Student: The target is a TonB family protein from Gammaproteobacteria.

Target sequence: MIEFLLAANLVTYLNNPKYEVESCSVTPFELVTVTDPMWPTDTFELEGEVNLRAYVDSAGTVISSDIVTSTPLRIFDRAAKRALAKWKFNKSEANERCFNVKFKFELSD

Starting minibinder: NNEDDTIAELKNKIAILQGKISRLTALITKLIEDGKGTPDNPEFVYLLETLERVVKQYKIVVGRLKAKQQ

Structure prediction before any mutation:
């Protein structure tokens, strides 16, 4: 019962449309820690999207990331990179794994 | 769309939008105090139009919160 409730909550959390994650090589993975981006205080934009490529070590730590695309340009980039830097993935024997990560910044309908 | 936002998420969005409204209002007030709050000033027009868009979204999110609390 407790495991079912935790699994149900995890599925709801992973289905949150504020981010999307997929492995570059279509391999299984699990997210251990996810941090939401902080909304930039120096912009009046009401929405945005940042696509990043993250590189993750065998311990599950994000060691670097690259901005692939962002709209509007540069506005949400830092917030997205800072949030992603705090993420943790499952441990793996692979020395380096690659993930495509999308953050959605939405205040408008 | 964000129709599945929780009450906590809606409150967070409202706080962010309130901050933007406050900052926009302060910038507009400064322009008026400086004698630049006129329709021929592109910055003044931009800030007013931006404030209108932010206030519209604020009203939408507040309405969504009220609907979830009933």
């Amino acid at each position: 019962m407790i495991e079912f409730l935790l699994a149900a909550n995890l599925v709801t959390y992973l289905n949150n449309p504020k981010y999307e994650v997929e492995s570059c090589s279509v391999t299984p993975f699990e997210l251990v820690t996810v941090t939401d981006p902080m909304w930039p205080t120096d912009t009046f934009e009401l929405e945005g999207e940042v696509n990043l490529r993250a590189y993750v070590d065998s311990a599950g730590t994000v060691i670097s990331s690259d901005i692939v695309t962002s709209t509007p340009l540069r506005i949400f980039d830092r917030a997205a990179k800072r949030a992603l830097a705090k993420w943790k993935f499952n441990k793996s024997e692979a020395n380096e794994r690659c993930f495509n990560v999308k953050f959605k910044f939405e205040l408008s309908d | 769309n964000n129709e599945d936002d929780t009450i906590a998420e809606l409150k967070n969005k409202i706080a962010i939008l309130q901050g933007k409204i406050s900052r926009l209002t302060a910038l507009i007030t400064k322009l008026i105090e400086d004698g630049k709050g006129t329709p021929d000033n592109p910055e003044f027009v931009y800030l007013l139009e931006t404030l209108e868009r932010v206030v519209k979204q604020y009203k939408i999110v507040v309405g969504r919160l009220k609907a979830k609390q009933q």

Tutor: All the structures and binding outcomes we discuss are computed predictions rather than measurements.

Student: What does Asp5Gln/Arg23Met do to the binder?

Tutor: Asp5, in a loop, has no stable partner. Arg23, on the first helix, hydrogen-bonds to the backbone of target Thr41 and rests against target Phe44. The variant ranks far worse than the start, with no reliable placement on the target. Methionine's side chain cannot donate that bond, which may contribute.

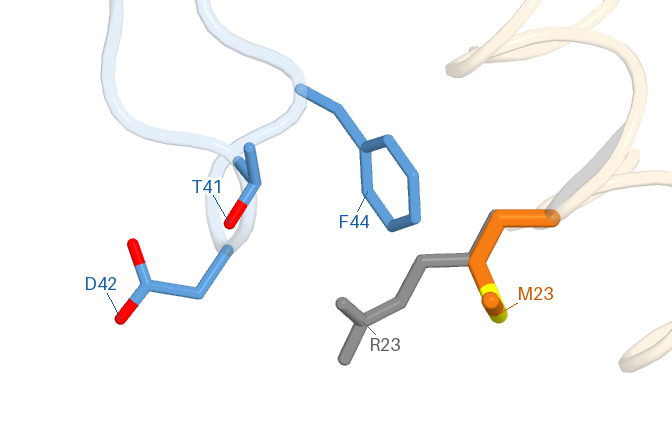
Arg23Met is shown near target Thr41 and Phe44, with the old side chain gray, the new one orange and target residues blue. Here and below, any dashes link polar atoms that lie close in one sampled model; the text follows the consensus of the predictions, so the two can differ.

Student: And Asn2Phe/Lys13Gly/Leu17Glu/Arg64Tyr?

Tutor: Asn2 only grazes the target. Lys13 bonds to target Glu106's backbone and, with Leu17, touches target Leu107; Arg64 forms a salt bridge with target Asp109. Predicted binding weakens greatly, and no dependable complex emerges. Glycine may loosen the helix, while glutamate puts charge against a nonpolar surface.

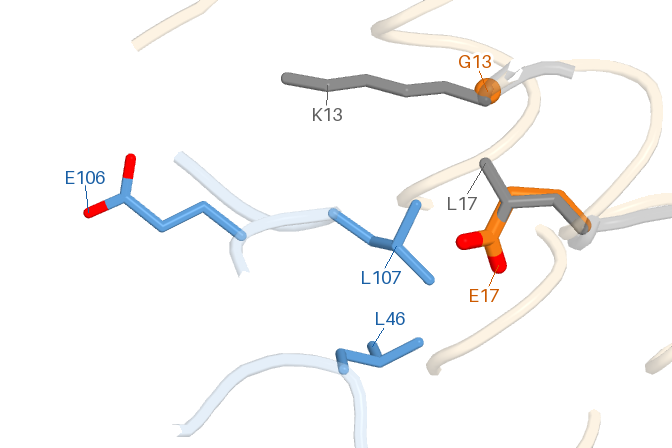
Lys13Gly/Leu17Glu appears beside target Leu46, Glu106 and Leu107.

Student: What about Arg23Tyr/Leu27Ile?

Tutor: Both original residues lie against target Phe44, with Arg23 also bonding to target Thr41. This ranks far worse, leaving the binding geometry uncertain. A rigid ring and a differently branched chain may fit poorly around the phenylalanine.

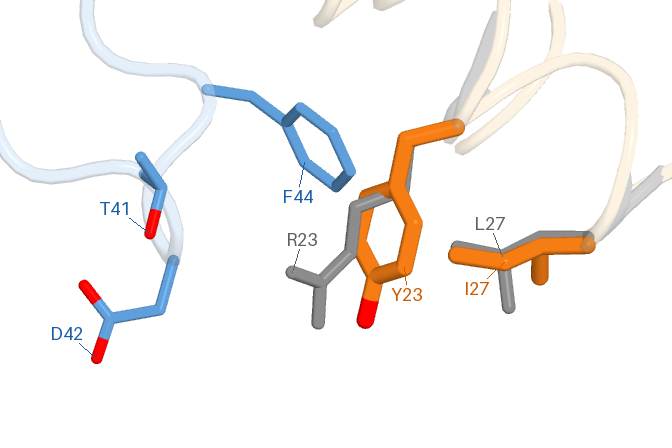
Arg23Tyr/Leu27Ile is drawn with target Thr41, Asp42 and Phe44.

Student: How does Asn1Gln/Asn2Gln/Arg23Gln/Leu27Phe fare?

Tutor: The asparagines make little or no contact, while Arg23 and Leu27 meet target Phe44. The set is predicted to be harmful, and its contacts cannot be trusted. Glutamine can donate hydrogen bonds but perhaps lacks arginine's reach.

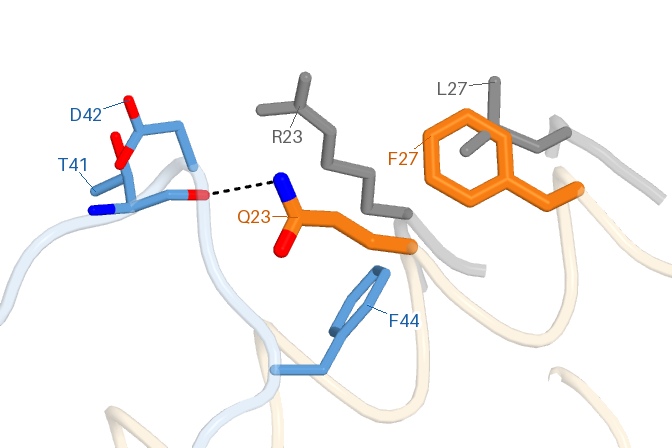
Arg23Gln/Leu27Phe is shown with target Thr41, Asp42 and Phe44.

Student: What happens with Leu17Tyr/Arg64Lys?

Tutor: Leu17 touches target Leu107, and Arg64, on the second helix, pairs with target Asp109. By the model, this variant is much less likely to bind and has no clear docking position. Lysine keeps the charge, so I suspect tyrosine's bulk, though neither substitution is isolated.

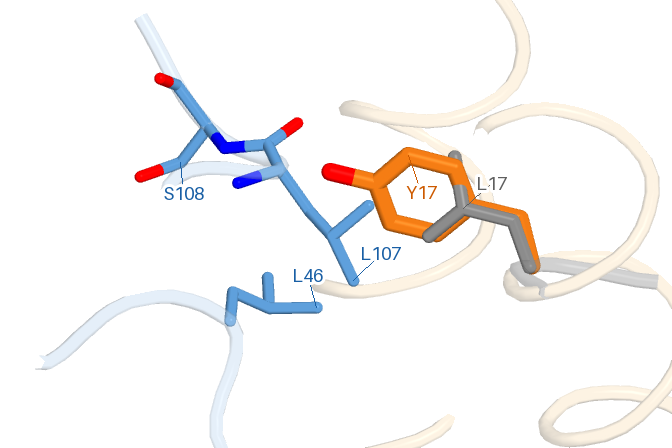
Leu17Tyr appears near target Leu46, Leu107 and Ser108.

Student: And Lys13Arg/Ile16Phe/Ile60Tyr/Arg64Tyr?

Tutor: Lys13 meets target Glu106 and Leu107, and Ile16 nestles against target Trp39 and Leu107. Ile60 brushes target Asp109, Arg64's partner. The variant ranks far worse, without a credible bound structure. Phenylalanine might overfill the space at 16.

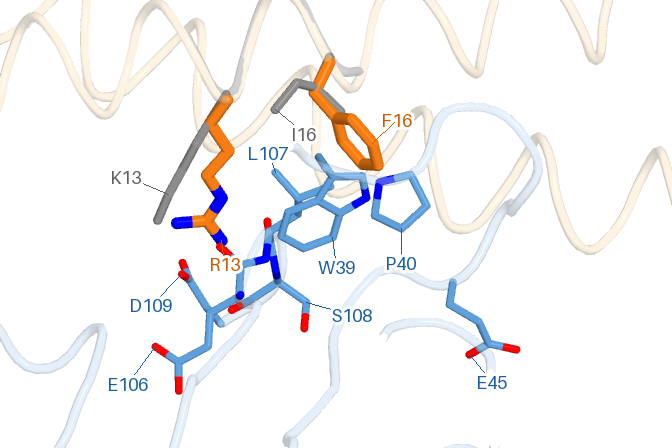
Lys13Arg/Ile16Phe is drawn among target residues including Trp39, Glu106 and Leu107.

Student: What does Ile16Val/Arg23Lys do?

Tutor: Ile16 contacts target Trp39 and Leu107; Arg23 contacts target Thr41 and Phe44. The pair is predicted to weaken binding, and the new contacts are unresolved. Both substitutions keep the general chemistry but shorten the side chain, suggesting that reach matters.

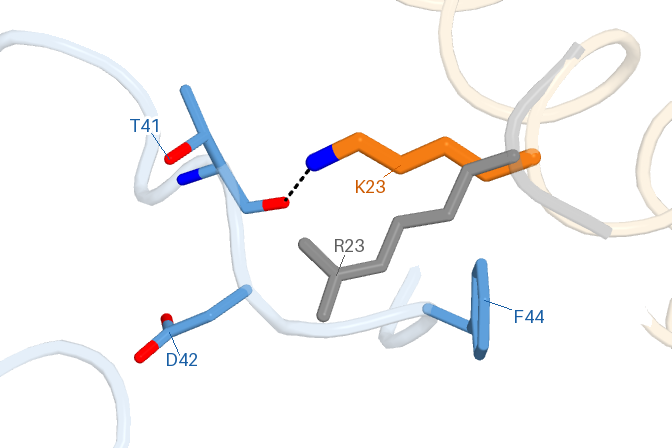
Arg23Lys is shown beside target Thr41, Asp42 and Phe44.

Student: How about Lys13Arg/Leu17Trp/Leu24Trp/Thr50Ile?

Tutor: Lys13 and Leu17 lean on target Leu107, and Leu24 and Thr50 on target Phe44. This is predicted to be very harmful. No convincing complex forms, possibly because tryptophans crowd both patches.

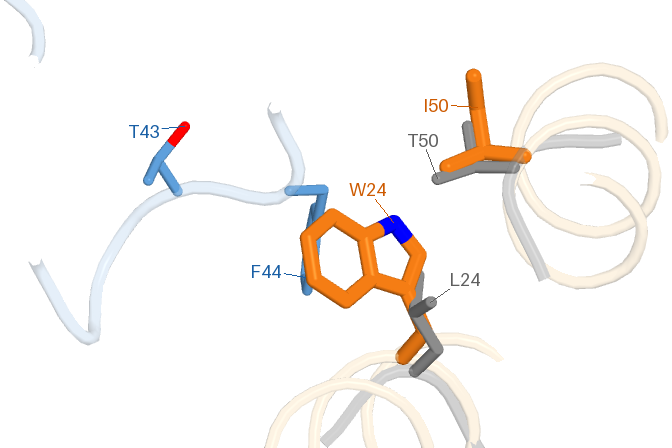
Leu24Trp/Thr50Ile appears with target Thr43 and Phe44.

Student: And Arg23Asn/Leu24Glu/Leu27Glu/Gln57Ser?

Tutor: The first three positions surround target Phe44. Gln57 bonds to the target backbone at Leu107 and Asp109 and touches Ser108. The variant ranks far worse and cannot be placed reliably. Carboxylates are probably poor replacements for leucines around an aromatic ring.

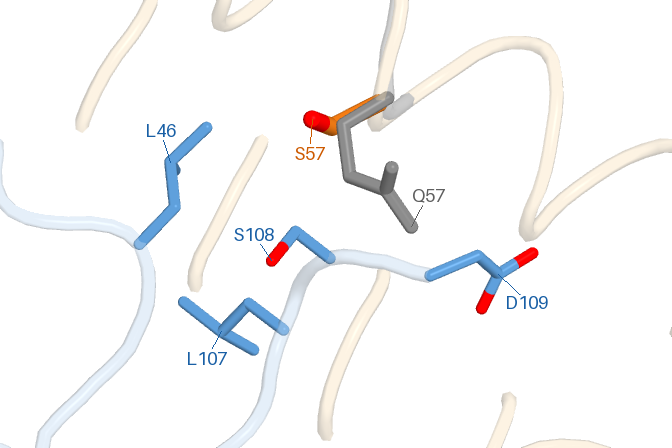
Gln57Ser is drawn near target Leu107, Ser108 and Asp109.

Student: What comes of Ile16Tyr/Arg23Tyr?

Tutor: Ile16 sits against target Trp39 and Leu107, and Arg23 against target Thr41 and Phe44. Binding is much less likely, by the model. The arrangement is uncertain, so crowding by the rings is only a guess. The start remains the running best.

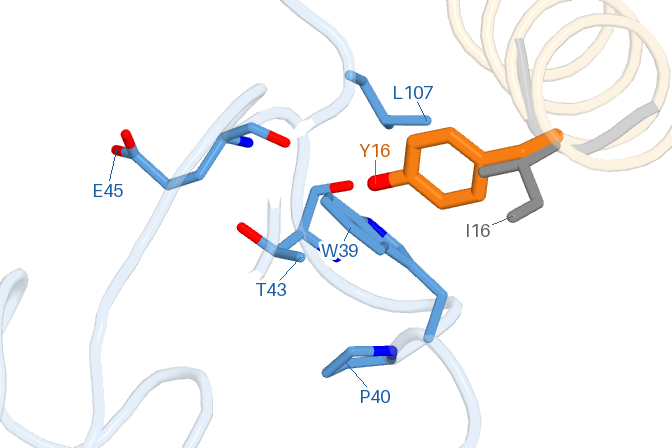
Ile16Tyr is shown among target residues including Trp39 and Leu107.

Student: What about Asp4Asn/Val61Leu?

Tutor: Asp4, in the loop, skims target Pro17, and Val61 skims target Leu107. This ranks better and becomes the running best. Asn4 has no stable partner and Leu61 remains peripheral, though binder Asn1 gains a backbone hydrogen bond to target Glu106. Contacts at the substituted positions do not explain the gain.

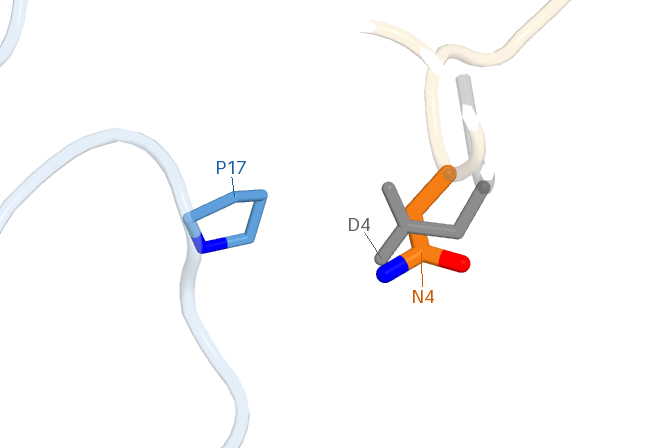
Asp4Asn appears beside target Pro17.

Student: On that background, what does Lys20Met/Ile60Lys do?

Tutor: Lys20 bonds to target Thr43's backbone and touches target Phe44; Ile60 hardly reaches target Asp109. The pair is predicted to strengthen binding greatly and is carried forward. Met20 nestles among target Trp39, Phe44 and Leu46, while Lys60 forms a salt bridge with Asp109. Binder Arg23 picks up the Thr43 bond, and Gln57 loses its bond to Asp109. Each substitution plausibly suits its surroundings, a flexible nonpolar chain in a hydrophobic patch and a positive charge beside an acid, but their shares cannot be separated.

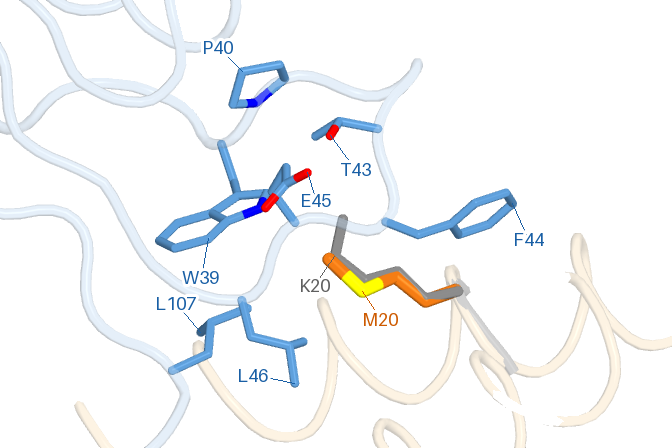
Lys20Met is drawn with target residues including Trp39, Thr43, Phe44 and Leu46.

Student: And Lys13His/Leu61Trp?

Tutor: Lys13 bonds to target Glu106's backbone and touches target Leu107, which Leu61 grazes. The variant ranks worse than the running best. Both new residues touch Leu107, and Trp61 bonds to its backbone, but His13 lacks the Glu106 bond. Binder Asn2 and Gln57 also lose hydrogen bonds, so the losses may outweigh the gain.

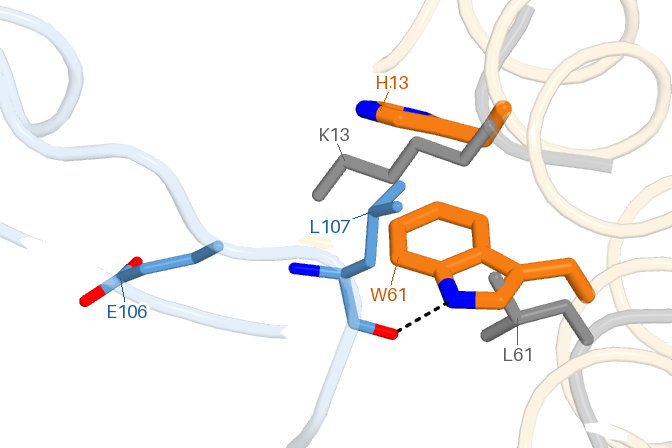
Lys13His/Leu61Trp is shown with target Glu106 and Leu107.

Student: How does Asn2Ser/Gly63Ala fare?

Tutor: Asn2 now bonds to target Asp109 and the backbone of target Leu107; Gly63 has no lasting contact. The change is predicted to be harmless but no improvement, so it is not kept. Ser2 bonds to Asp109 through both backbone and side chain, perhaps an even trade, while Ala63 stays out of contact.

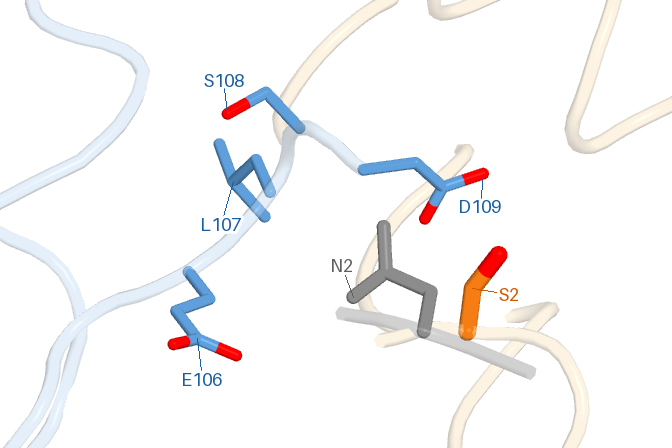
Asn2Ser appears near target Glu106 through Asp109.

Student: What about Asn1Glu/Asn2Asp/Lys13Gln/Gln57Lys?

Tutor: Asn1 and Lys13 bond to target Glu106, Asn2 to target Leu107 and Asp109, and Gln57 to Leu107. Predicted binding weakens. Gln13 and Lys57 bond to target Ser108, and Lys57 pairs with Asp109, but binder Arg64 loses its salt bridge and Ile16 leaves Leu107. Glu1 and Asp2 disengage, possibly repelled by this acidic end of the target.

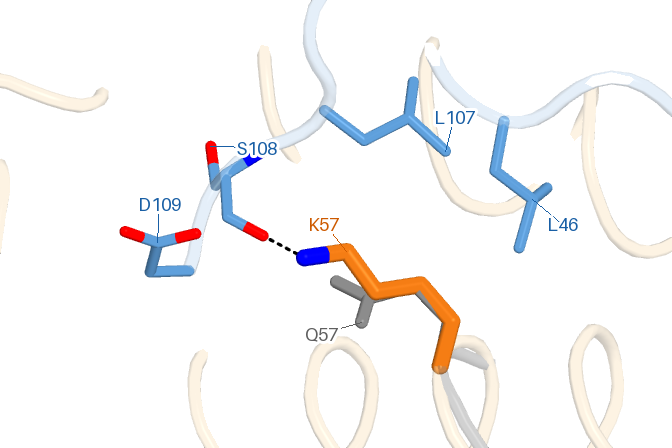
Gln57Lys is drawn beside target Leu107, Ser108 and Asp109.

Student: And Tyr46Asp/Gln57Lys?

Tutor: Tyr46 has no regular target partner. Gln57 lies against target Leu107 and Ser108, bonding to the former's backbone. This ranks worse. Lys57 touches target Leu46 and Ser108 without a hydrogen bond, and Asp46 stays unengaged. An unpaired charge beside leucine could be costly, though Asp46 might also unsettle the binder's helix.

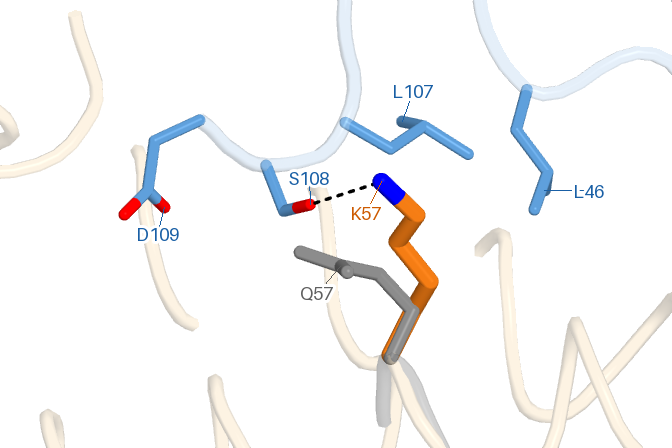
Gln57Lys is shown near target Leu46, Leu107 and Ser108.

Student: What happens with Leu24Met/Leu27Glu?

Tutor: Both leucines press against target Phe44. The pair is predicted to be harmful. Their replacements still reach the ring, but binder Thr50 loses it, while Val54 gains contact with target Leu46. Glutamate probably makes a poorer neighbor for phenylalanine, even when contact persists.

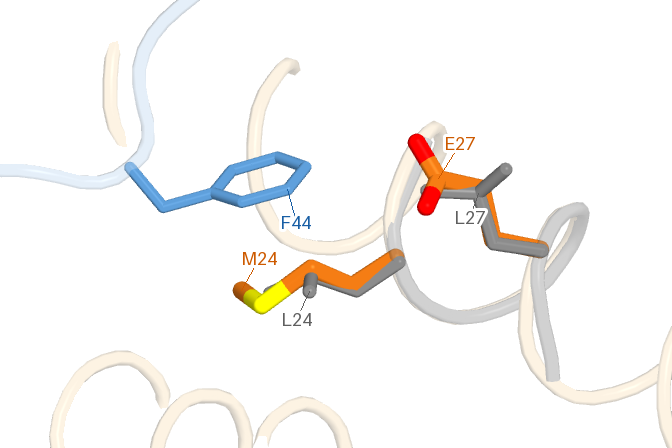
Leu24Met/Leu27Glu appears with target Phe44.

Student: How about Lys13Arg/Ile16Val?

Tutor: Lys13 bonds to target Glu106, Ile16 touches target Trp39, and both meet target Leu107. The variant ranks far worse. Those contacts survive, but Arg13 sits near the positive target Lys18, and binder Asn2 loses its Leu107 bond. Charge repulsion and valine's looser fit may both contribute.

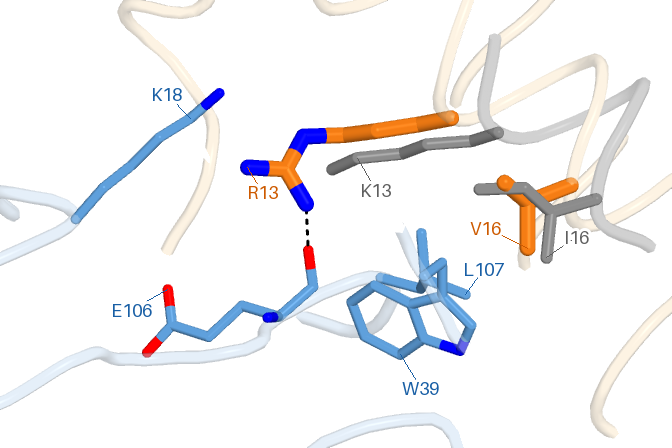
Lys13Arg/Ile16Val is drawn with target Lys18, Trp39, Glu106 and Leu107.

Student: And Glu52Asp/Gln57Ala/Leu61Val/Arg64Tyr?

Tutor: Glu52 has no stable contact. Gln57 bonds to target Leu107, which Leu61 skims, and Arg64 pairs with target Asp109. The set is predicted to be helpful and is kept. Asp52 remains unengaged, Ala57 only brushes the target, Val61 meets target Ser108, and Tyr64 lies against Asp109 and hydrogen-bonds to it. Binder Met20 now reaches Leu107 too. Smaller residues at 57 and 61 may let the target's end settle more snugly. Arg64Tyr also appears in earlier variants that rank far worse, so a group's outcome need not apply to each member.

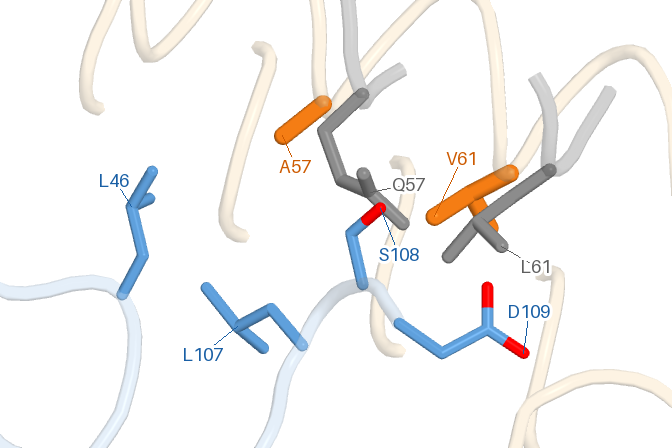
Gln57Ala/Leu61Val is shown beside target Leu46, Leu107, Ser108 and Asp109.

Student: Which design ranks best overall?

Tutor: That one, far above the start. It carries Asp4Asn/Lys20Met/Glu52Asp/Gln57Ala/Ile60Lys/Arg64Tyr, with position 61 back to valine, and its interface is confidently predicted.

Its sequence is: NNENDTIAELKNKIAILQGMISRLTALITKLIEDGKGTPDNPEFVYLLETLDRVVKAYKKVVGYLKAKQQ

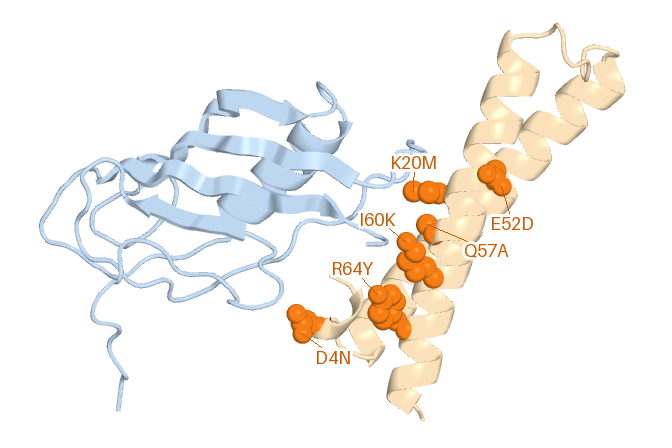
The whole final complex shows the target in pale blue and the binder in pale orange, with side chains that differ from the start as orange spheres.

Student: So what does this target want from a binder?

Tutor: The predictions favor nonpolar, moderately sized side chains along the first helix: Ile16 and Leu17 against target Leu107, Leu24 and Leu27 against target Phe44, and Met20 spanning target Trp39, Phe44, Leu46 and Leu107. Thr50 helps cover Phe44 from the second helix. At the edges, they favor Lys13 and Arg23 as long hydrogen-bond donors to the target backbone. Around target Ser108 and Asp109, they favor Lys60, Tyr64 and a small neutral polar residue at binder position 2, alongside compact Ala57 and Val61.

They disfavor bulky rings at binder positions 16, 17 and 24, acids facing the hydrophobic patch or the target's acidic end, and replacements for Lys13 or Arg23. Because every variant combines substitutions, these preferences for individual positions remain inferences.